Mutating an antibody Fv against a DUF3127 domain-containing protein

The target was a DUF3127 domain-containing protein from unclassified Bacteroidales, possibly a single domain of it: MEIIGKIVVVLPVQTGANKSGKAWSKQVYVLEETDARYPQKVVFELFGEQRIKDADLHIDEVVKLYFSIDGSEYNGKWYSKNNGFRVEKQ

The starting Fv, numbered sequentially along each chain, was: VH: EVQLVQSGAEVKKPGESLKISCKGSGYTFTNYPLGWVRQMPGKGLEWMGVIFVNIDVSRYSPSFQGQVTISADKSISTAYLQWSSLKASDTAMYYCARYDYEIEGGILYFSMAVWGKGTTVTVSS VL: QSVLTQPPSASGTPGQRVTISCSGSSSKFARLNVYWYQQLPGTAPKLFIYRNNKRASGVPDRFSGSKSGTSASLAISGLRSEDEADYYCAASEDNTPFVVFGTGTKVTVL

Computed backbone of the complex, before any changes:
């Protein structure tokens, strides 16, 4: 899925370790649509230190975001997240 | 223990500059946004703005845009609120507050969860 | 544009239920997240309710929040003398930390 918008929130990089002890990083952003009658805000994440570094996203930048939607269930409640896998500066 | 320690009371004259501080301790300063709130004597709370400390970007309420500067020095875990030219109407209590945030159902929620004790600013001739 | 209006005061006797309203003037209010703060005399505000109806850590369960349409409410059941304070609602949109405070309500315990 694709969307064009402006980065309006950049949260701190989060880090941790998985079950096997391998380090992970993720960073959450909010993108606001620039080219819609009723702009929506998309909360998305980039996973992996290299992906975060390569994207190099800054607040107020206009980008084309490529993302997938991942739904999951926990304790009878459904959760949705938007996983960014490519970002193109506009 | 998470704490926000604010600088001491200030007595100033109109036209003077002022910079007050809010030092965060007991947490990683850059991990949480920090907001400023004004309370004029006998009045309610007014949200002034926020700094995203991780990226050094400030955003302001329309009522305060251009009236104050919000900044931070992450090397000493300290945020600032500053005026270039004080007015008598700036007489107030000023609170800093740290945001917490959570993500649920693809929605990011912020809350001002931890508060400093405030800095009294008095501006009079 | 959004104005959060609260009654200036409310009162009750010990053990009674007191409610405080918070109303927006905009149709957008239904989409906002509502917060409630307690401010004891001479002290900083303390977060009591977040996301309309969730109690912050350490807040007694006699405090509850609700929201419907263009109005939100804080209820204090089993009113105690220590509840005498100013109470402020606040609102924010999803995904942003921008806040508007209500006008405040002084609660008096008779």
């Amino acid at each position: 899925m694709e969307i064009i918008g402006k980065i309006v929130v950049v949260l701190p990089v989060q880090t941790g370790a998985n079950k096997s002890g391998k380090a992970w990083s993720k960073q959450v952003y909010v993108l606001e649509e620039t080219d819609a009658r009723y702009p929506q805000k998309v909360v998305f994440e980039l996973f992996g230190e290299q992906r975060i570094k390569d994207a190099d996203l800054h607040i107020d930048e206009v980008v084309k975001l490529y993302f997938s939607i991942d739904g999951s269930e926990y304790n009878g409640k459904w959760y949705s997240k938007n996983n960014g896998f490519r970002v193109e500066k506009q | 223990e998470v704490q926000l320690v604010q600088s001491g009371a200030e007595v100033k004259k109109p036209g003077e500059s002022l910079k007050i501080s809010c030092k965060g301790s007991g947490y990683t300063f850059t991990n949480y946004p920090l907001g400023w709130v004004r309370q004029m004597p006998g009045k309610g709370l007014e949200w002034m703005g926020v700094i995203f400390v991780n990226i050094d970007v400030s955003r302001y309420s329309p009522s305060f845009q251009g009236q104050v500067t919000i900044s931070a020095d992450k090397s000493i875990s300290t945020a600032y609120l500053q005026w270039s030219s004080l007015k008598a109407s700036d007489t107030a209590m000023y609170y800093c507050a740290r945001y917490d945030y959570e993500i649920e159902g693809g929605i990011l929620y912020f809350s001002m969860a931890v508060w400093g004790k405030g800095t009294t600013v008095t501006v009079s001739s | 544009q959004s104005v959060l209006t609260q009654p200036p005061s409310a009162s009750g006797t010990p053990g009674q239920r007191v409610t405080i309203s918070c109303s927006g003037s905009s149709s957008k209010f239904a989409r906002l997240n509502v917060y409630w703060y307690q401010q004891l005399p001479g002290t900083a505000p303390k977060l009591f309710i977040y996301r309309n109806n969730k109690r912050a850590s350490g807040v007694p369960d006699r405090f509850s929040g609700s929201k419907s349409g263009t109005s939100a409410s804080l209820a204090i059941s089993g009113l105690r003398s220590e509840d005498e304070a100013d109470y402020y609602c606040a609102a924010s949109e999803d995904n942003t930390p921008f806040v508007v405070f209500g006008t405040g309500t002084k609660v008096t315990v008779l």

All structures and outcomes below came from a model that predicts structure, and none was verified by experiment.

Mutant 1. The VH N31Y variant was predicted to bind the target less avidly than the baseline, which at this point was the starting Fv. N31, in CDR-H1, had only grazed target P12. With tyrosine there, the Fv could no longer be placed reliably on the target. The larger ring may have been hard to accommodate, but so faint an original contact did not explain the loss. The mutation was dropped.

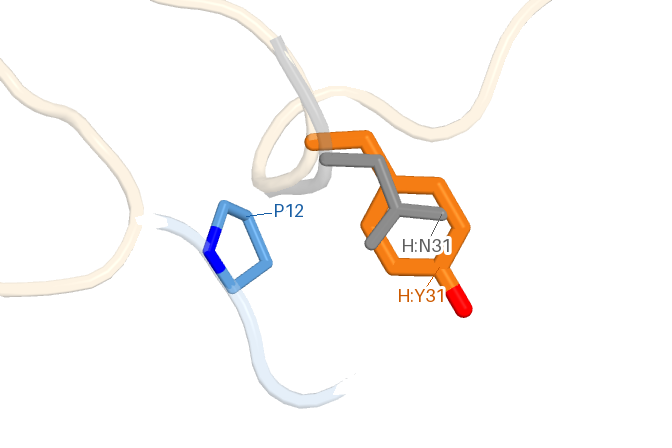
VH N31Y near target P12, with the old side chain in gray, the new one in orange and target residues in blue. Here and below, any dashes link polar atoms that lie close in one sampled model; the text goes by what most predictions agree on, which may be fewer bonds.

Mutant 2. When the Fv took on VH E104P+L108T, its predicted engagement with the target was severely impaired. Both positions lay in CDR-H3, where E104 had formed a salt bridge with target K77 and L108 had rested against target L11. The mutant had no dependable binding mode. Proline removes the charge and restricts the loop backbone, while threonine is shorter and more polar than leucine. Either could have done the damage, and neither was kept.

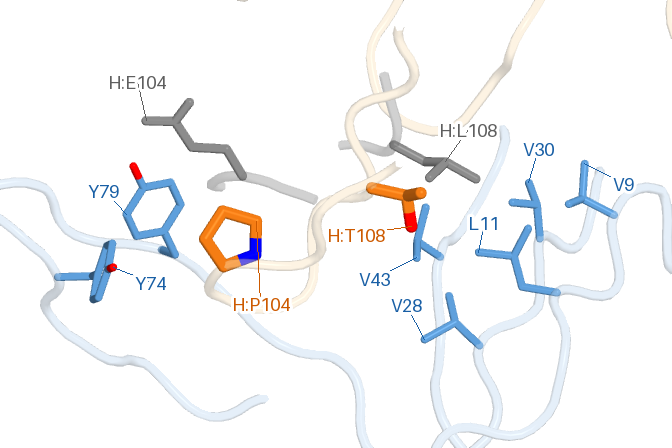
VH E104P+L108T with target V9, L11, V28, V30, V43, Y74 and Y79.

Mutant 3. As for VH F110L, the Fv ended up binding far worse in the prediction. F110, also in CDR-H3, had lain against target L11, and with leucine in its place the complex became uncertain. Since leucine is hydrophobic too, greasiness alone was apparently not enough. The broad, flat ring may have been needed to cover L11 or to brace the loop. F110 stayed.

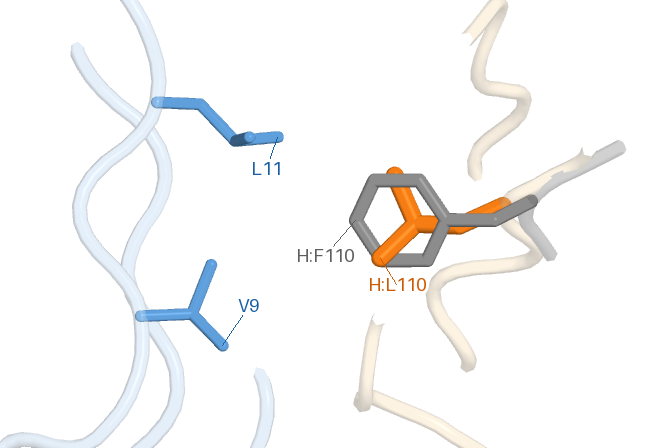
VH F110L beside target V9 and L11.

Mutant 4. VH T30E+F110L sharply lowered the predicted affinity. T30, in CDR-H1, had only brushed target P12, whereas F110 had been in firm contact with target L11. Again no trustworthy arrangement of the complex emerged. F110L had produced a loss of this order by itself, so the result said little about glutamate at position 30. Both mutations were discarded.

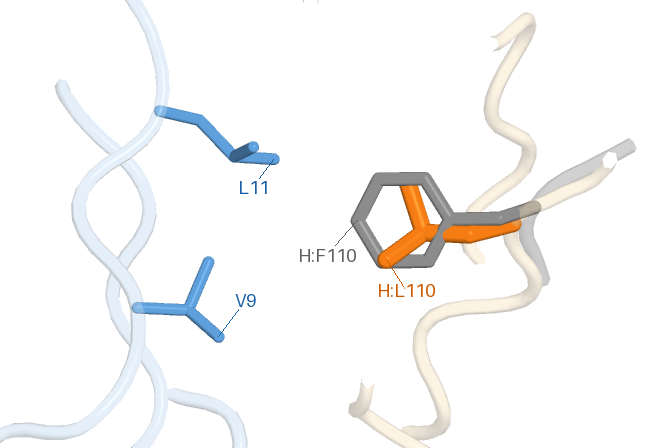
The VH F110L site of the double mutant, with target V9 and L11.

Mutant 5. The computed outcome of VH N54H for engagement of the target was an improvement. N54, in CDR-H2, had made a hydrogen bond to the backbone of target V10 and leaned on target P12. Histidine kept both interactions and also reached target L11. That probably accounted for the gain, since an imidazole can hydrogen bond much as an amide does while offering a flat face to nonpolar neighbours. This mutant became the baseline.

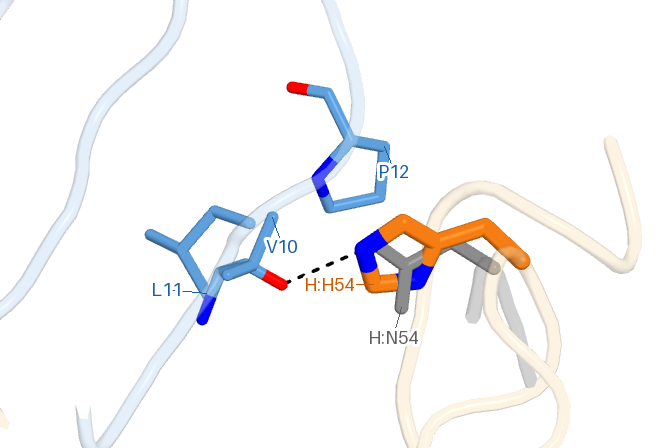
VH N54H with target V10, L11 and P12.

Mutant 6. The VH F52Y variant was expected to bind about as well as the baseline. F52, in CDR-H2, had made only glancing contact with target V9, and the tyrosine settled against target I59. There was evidently room for the extra hydroxyl, but it found no hydrogen-bond partner on the target, and the new contact brought no clear benefit. F52 was retained.

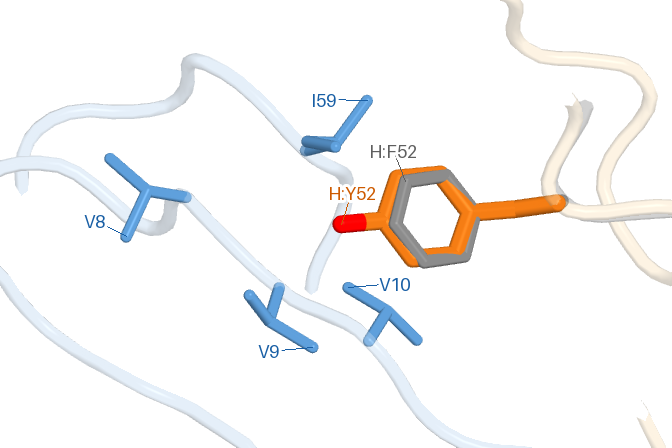
VH F52Y among target V8, V9, V10 and I59.

Mutant 7. With VH Y32H+G106N, modelled engagement with the target was enhanced. Position 32, in CDR-H1, had no persistent target contact as either tyrosine or histidine. In CDR-H3, G106 had only skimmed target V43 and S80, whereas N106 sat against S80 and formed a main-chain to main-chain hydrogen bond with it. VH E104 also came to rest on target Y79. That hydrogen bond did not use the asparagine side chain, so the loop may have settled into a better position. The visible changes were around 106, but an indirect effect of H32 could not be excluded. Both mutations went into the baseline.

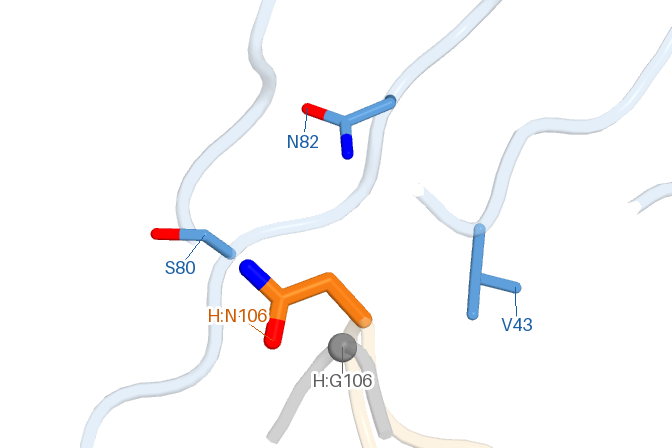
VH G106N with target V43, S80 and N82.

Mutant 8. VH R59A left the Fv binding much worse in the prediction. R59, in CDR-H2, had formed a salt bridge with target D60, and alanine made no lasting contact with the target. Alanine has neither the reach nor the charge to pair with that aspartate. So large a loss from a single mutation suggested that the ion pair was a major anchor, and R59 was kept.

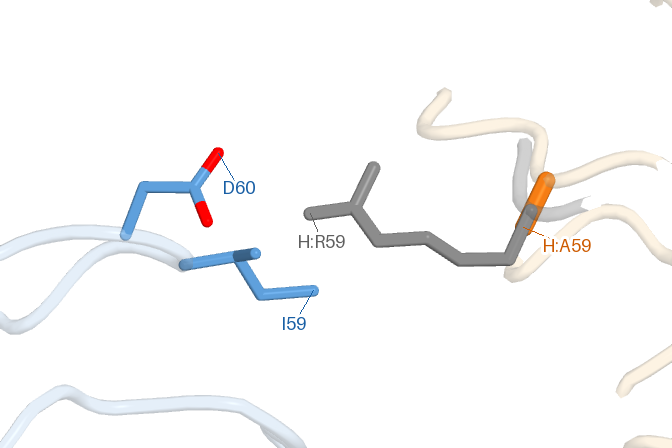
VH R59A near target I59 and D60.

Mutant 9. VH N106F+L108P lowered the computed affinity drastically. N106 had lain against target S80, hydrogen bonded through its main chain, and L108 had contacted target L11. The model could not settle on a placement for the mutant. Phenylalanine added bulk where the loop ran close to the target, and proline both removed the leucine side chain and constrained the backbone. Their effects could not be separated, and the pair was rejected.

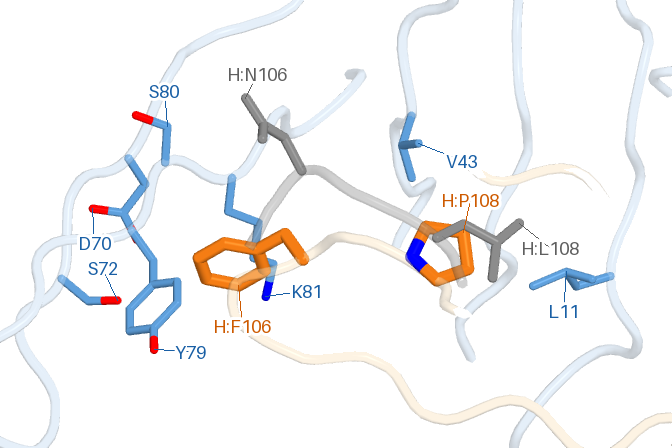
VH N106F+L108P laid onto the earlier design's pose, with target residues including L11, V43, Y79 and S80.

Mutant 10. For VH T30R+Y101W, the predicted outcome was essentially no change. Arginine at 30 grazed target P12 just as threonine had. In CDR-H3, Y101 had contacted target L11, and the larger tryptophan covered both L11 and P12. Elsewhere, VH N106 gained a hydrogen bond to the backbone of target S80, while the salt bridge between VL E93 and target K41 disappeared. These gains and losses may have cancelled. Position 101 seemed able to take either aromatic ring, and the baseline stood.

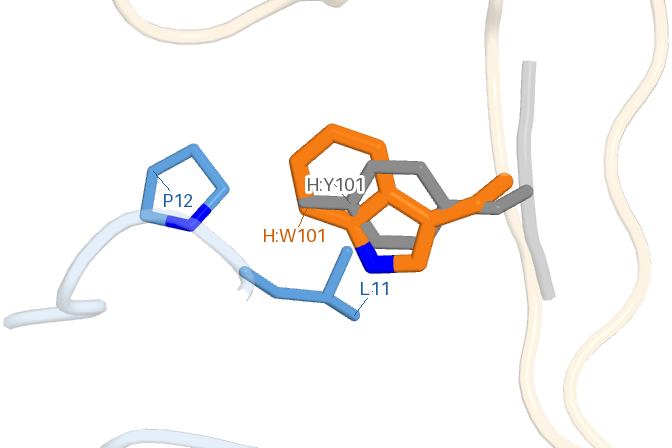
VH Y101W with target L11 and P12.

Mutant 11. The VH E104T+N106G variant was predicted to bind about as avidly as the baseline. Threonine at 104 contacted target Y79 as glutamate had, so a negative charge there appeared dispensable. The return to glycine at 106 gave up the main-chain bond to target S80, leaving only light contact with it and target V43. VL N95 also lost its packing against target K41. The contacts did not explain why this cost so little. T104 may have compensated, or H32, still present, may have contributed to the gain in mutant 7. Neither mutation was adopted.

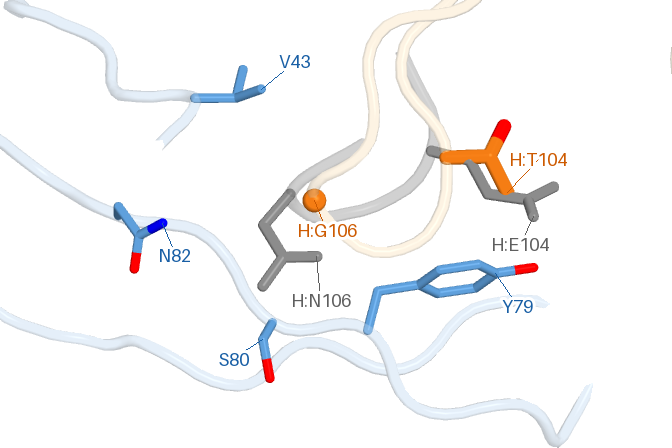
VH E104T+N106G with target V43, Y79, S80 and N82.

Mutant 12. When the Fv took on VL N95Y, its predicted engagement with the target was enhanced. N95, in CDR-L3, had sat against target V30, K41 and V43, with a hydrogen bond to the K41 backbone. Tyrosine lost that bond but covered the same residues, and its ring plausibly suited the valines and the aliphatic stem of the lysine better than a small amide did. The effects extended to the other chain, where VH N106 gained hydrogen bonds to the backbone of target K41 and V43, and VH Y101 reached target P12. The salt bridge from VL E93 to target K41 was lost, so it was apparently not essential. This mutant became the baseline.

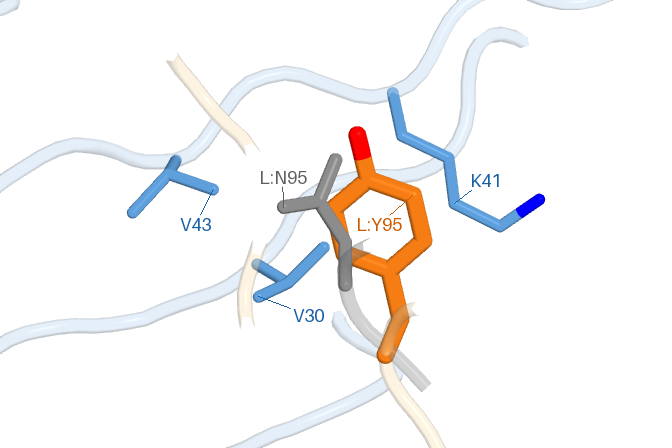
VL N95Y against target V30, K41 and V43.

Mutant 13. With VH L108D, the Fv ended up binding far worse in the model. In this baseline, L108 was nestled among target V9, L11 and V30, and the aspartate mutant had no well-defined position on the target. Burying a carboxylate among aliphatic side chains means stripping away its water with no partner in return, which was the likely cause. L108 stayed.

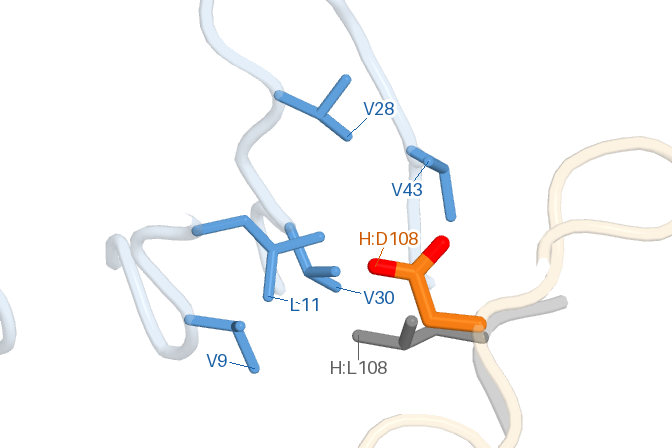
VH L108D laid onto the earlier design's pose, with target V9, L11, V28, V30 and V43.

Mutant 14. VH S111A kept the predicted affinity about unchanged. Although this CDR-H3 position was next to F110, neither serine nor alanine made a consistent contact with the target. The hydroxyl seemed to matter little to either the interface or the shape of the loop. The mutation was not carried forward.

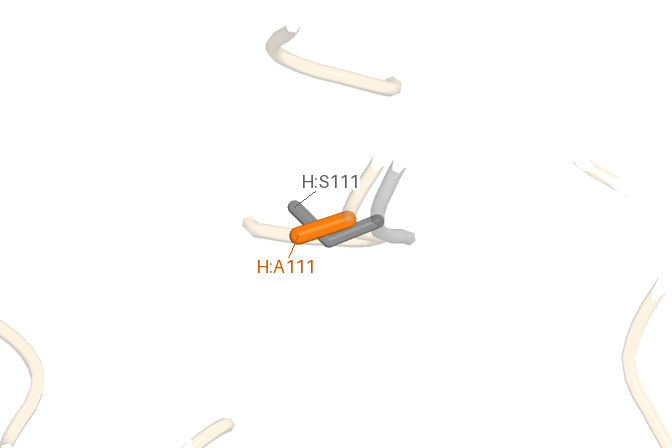
VH S111A, with no target residue close enough to be drawn.

Mutant 15. The computed outcome of VH L108K for engagement of the target was a heavy loss. In place of leucine's contacts with target V9, L11 and V30, there was again no reliable complex. Lysine's long aliphatic stem evidently did not make up for its charged tip. With aspartate having fared similarly, the patch appeared to disfavor charge of either sign. The same need for a nonpolar side chain of leucine's shape could have contributed to the losses in mutants 2 and 9. L108 was again retained.

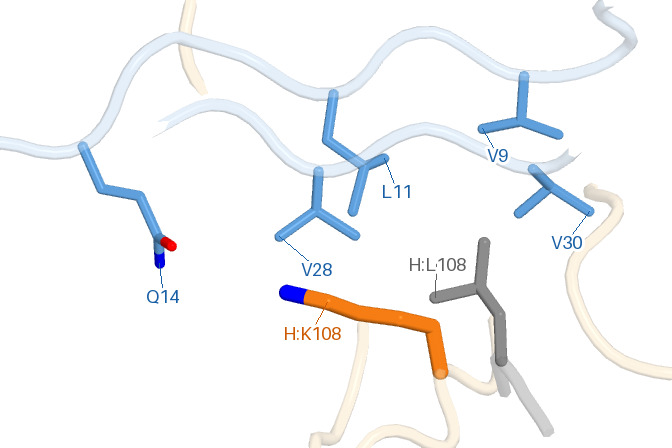
VH L108K with target V9, L11, Q14, V28 and V30.

Mutant 16. The VH I55E+VL Y95L variant was predicted to bind less avidly than the baseline. I55, in CDR-H2, had rested on target V10. Glutamate kept that contact, reached target H58 and I59, and hydrogen bonded to H58 and the I59 backbone. Leucine at VL 95 touched target V30, K41 and V43, as tyrosine had. VH N31 picked up target P12, and VH F52 picked up target V9 and I59. However, VH H54 lost P12, and VH N106 lost its bonds to the backbone of target K41 and V43. Those bonds had arrived with Y95, so the ring may have helped hold CDR-H3 in place. A charge beside V10 could also have been costly, and the two effects could not be told apart. Neither mutation was kept.

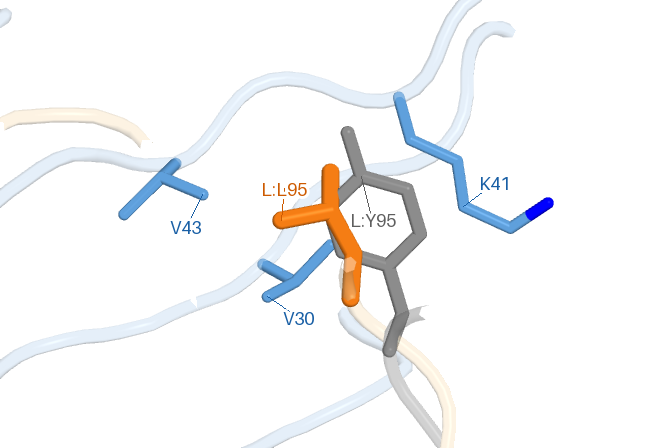
VL Y95L with target V30, K41 and V43.

The best design overall was mutant 12, carrying VH Y32H+N54H+G106N and VL N95Y. It was predicted to bind far better than the starting Fv, with a confidently modelled interface.

Its sequence was: VH: EVQLVQSGAEVKKPGESLKISCKGSGYTFTNHPLGWVRQMPGKGLEWMGVIFVHIDVSRYSPSFQGQVTISADKSISTAYLQWSSLKASDTAMYYCARYDYEIEGNILYFSMAVWGKGTTVTVSS VL: QSVLTQPPSASGTPGQRVTISCSGSSSKFARLNVYWYQQLPGTAPKLFIYRNNKRASGVPDRFSGSKSGTSASLAISGLRSEDEADYYCAASEDYTPFVVFGTGTKVTVL

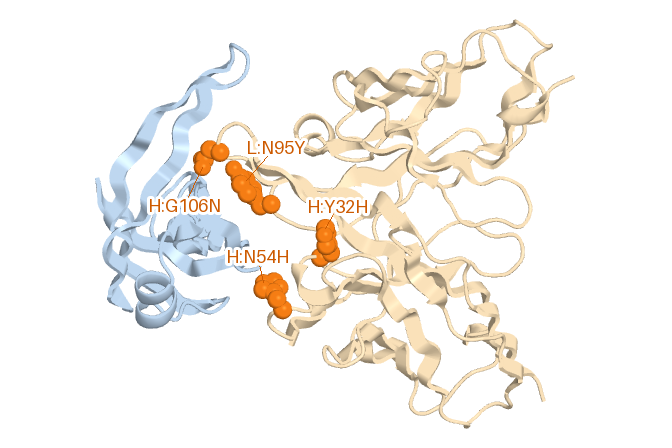
The whole final complex, with the target in pale blue, the Fv in pale orange and the side chains that differ from the start as orange spheres.

Overall, the predictions favored a binder that covered the target's hydrophobic strand surface with well-fitted nonpolar side chains. The core was leucine at VH 108 against target V9, L11 and V30, with phenylalanine at VH 110 and an aromatic ring at VH 101 also on L11. Tyrosine was preferred to asparagine at VL 95, over target V30, K41 and V43. VH I55, V57 and I103 added nonpolar contacts with target V10, I59 and V28, respectively, though none was tested alone.

Among the polar interactions, the predictions favored arginine at VH 59 to pair with target D60, and histidine at VH 54 to bond to the target V10 backbone while covering L11 and P12. In the final model, VH N106 bonded to target N82 and the backbone of K41 and V43, and VH E104 paired with target K77, although an earlier baseline had tolerated replacing both together. The changes to avoid were a charge at VH 108, leucine at VH 110, loss of the VH 59 arginine and, less severely, tyrosine at VH 31. Prolines in CDR-H3 were suspect too, though they were only tried alongside other mutations. Extra contacts alone did not ensure better predicted binding.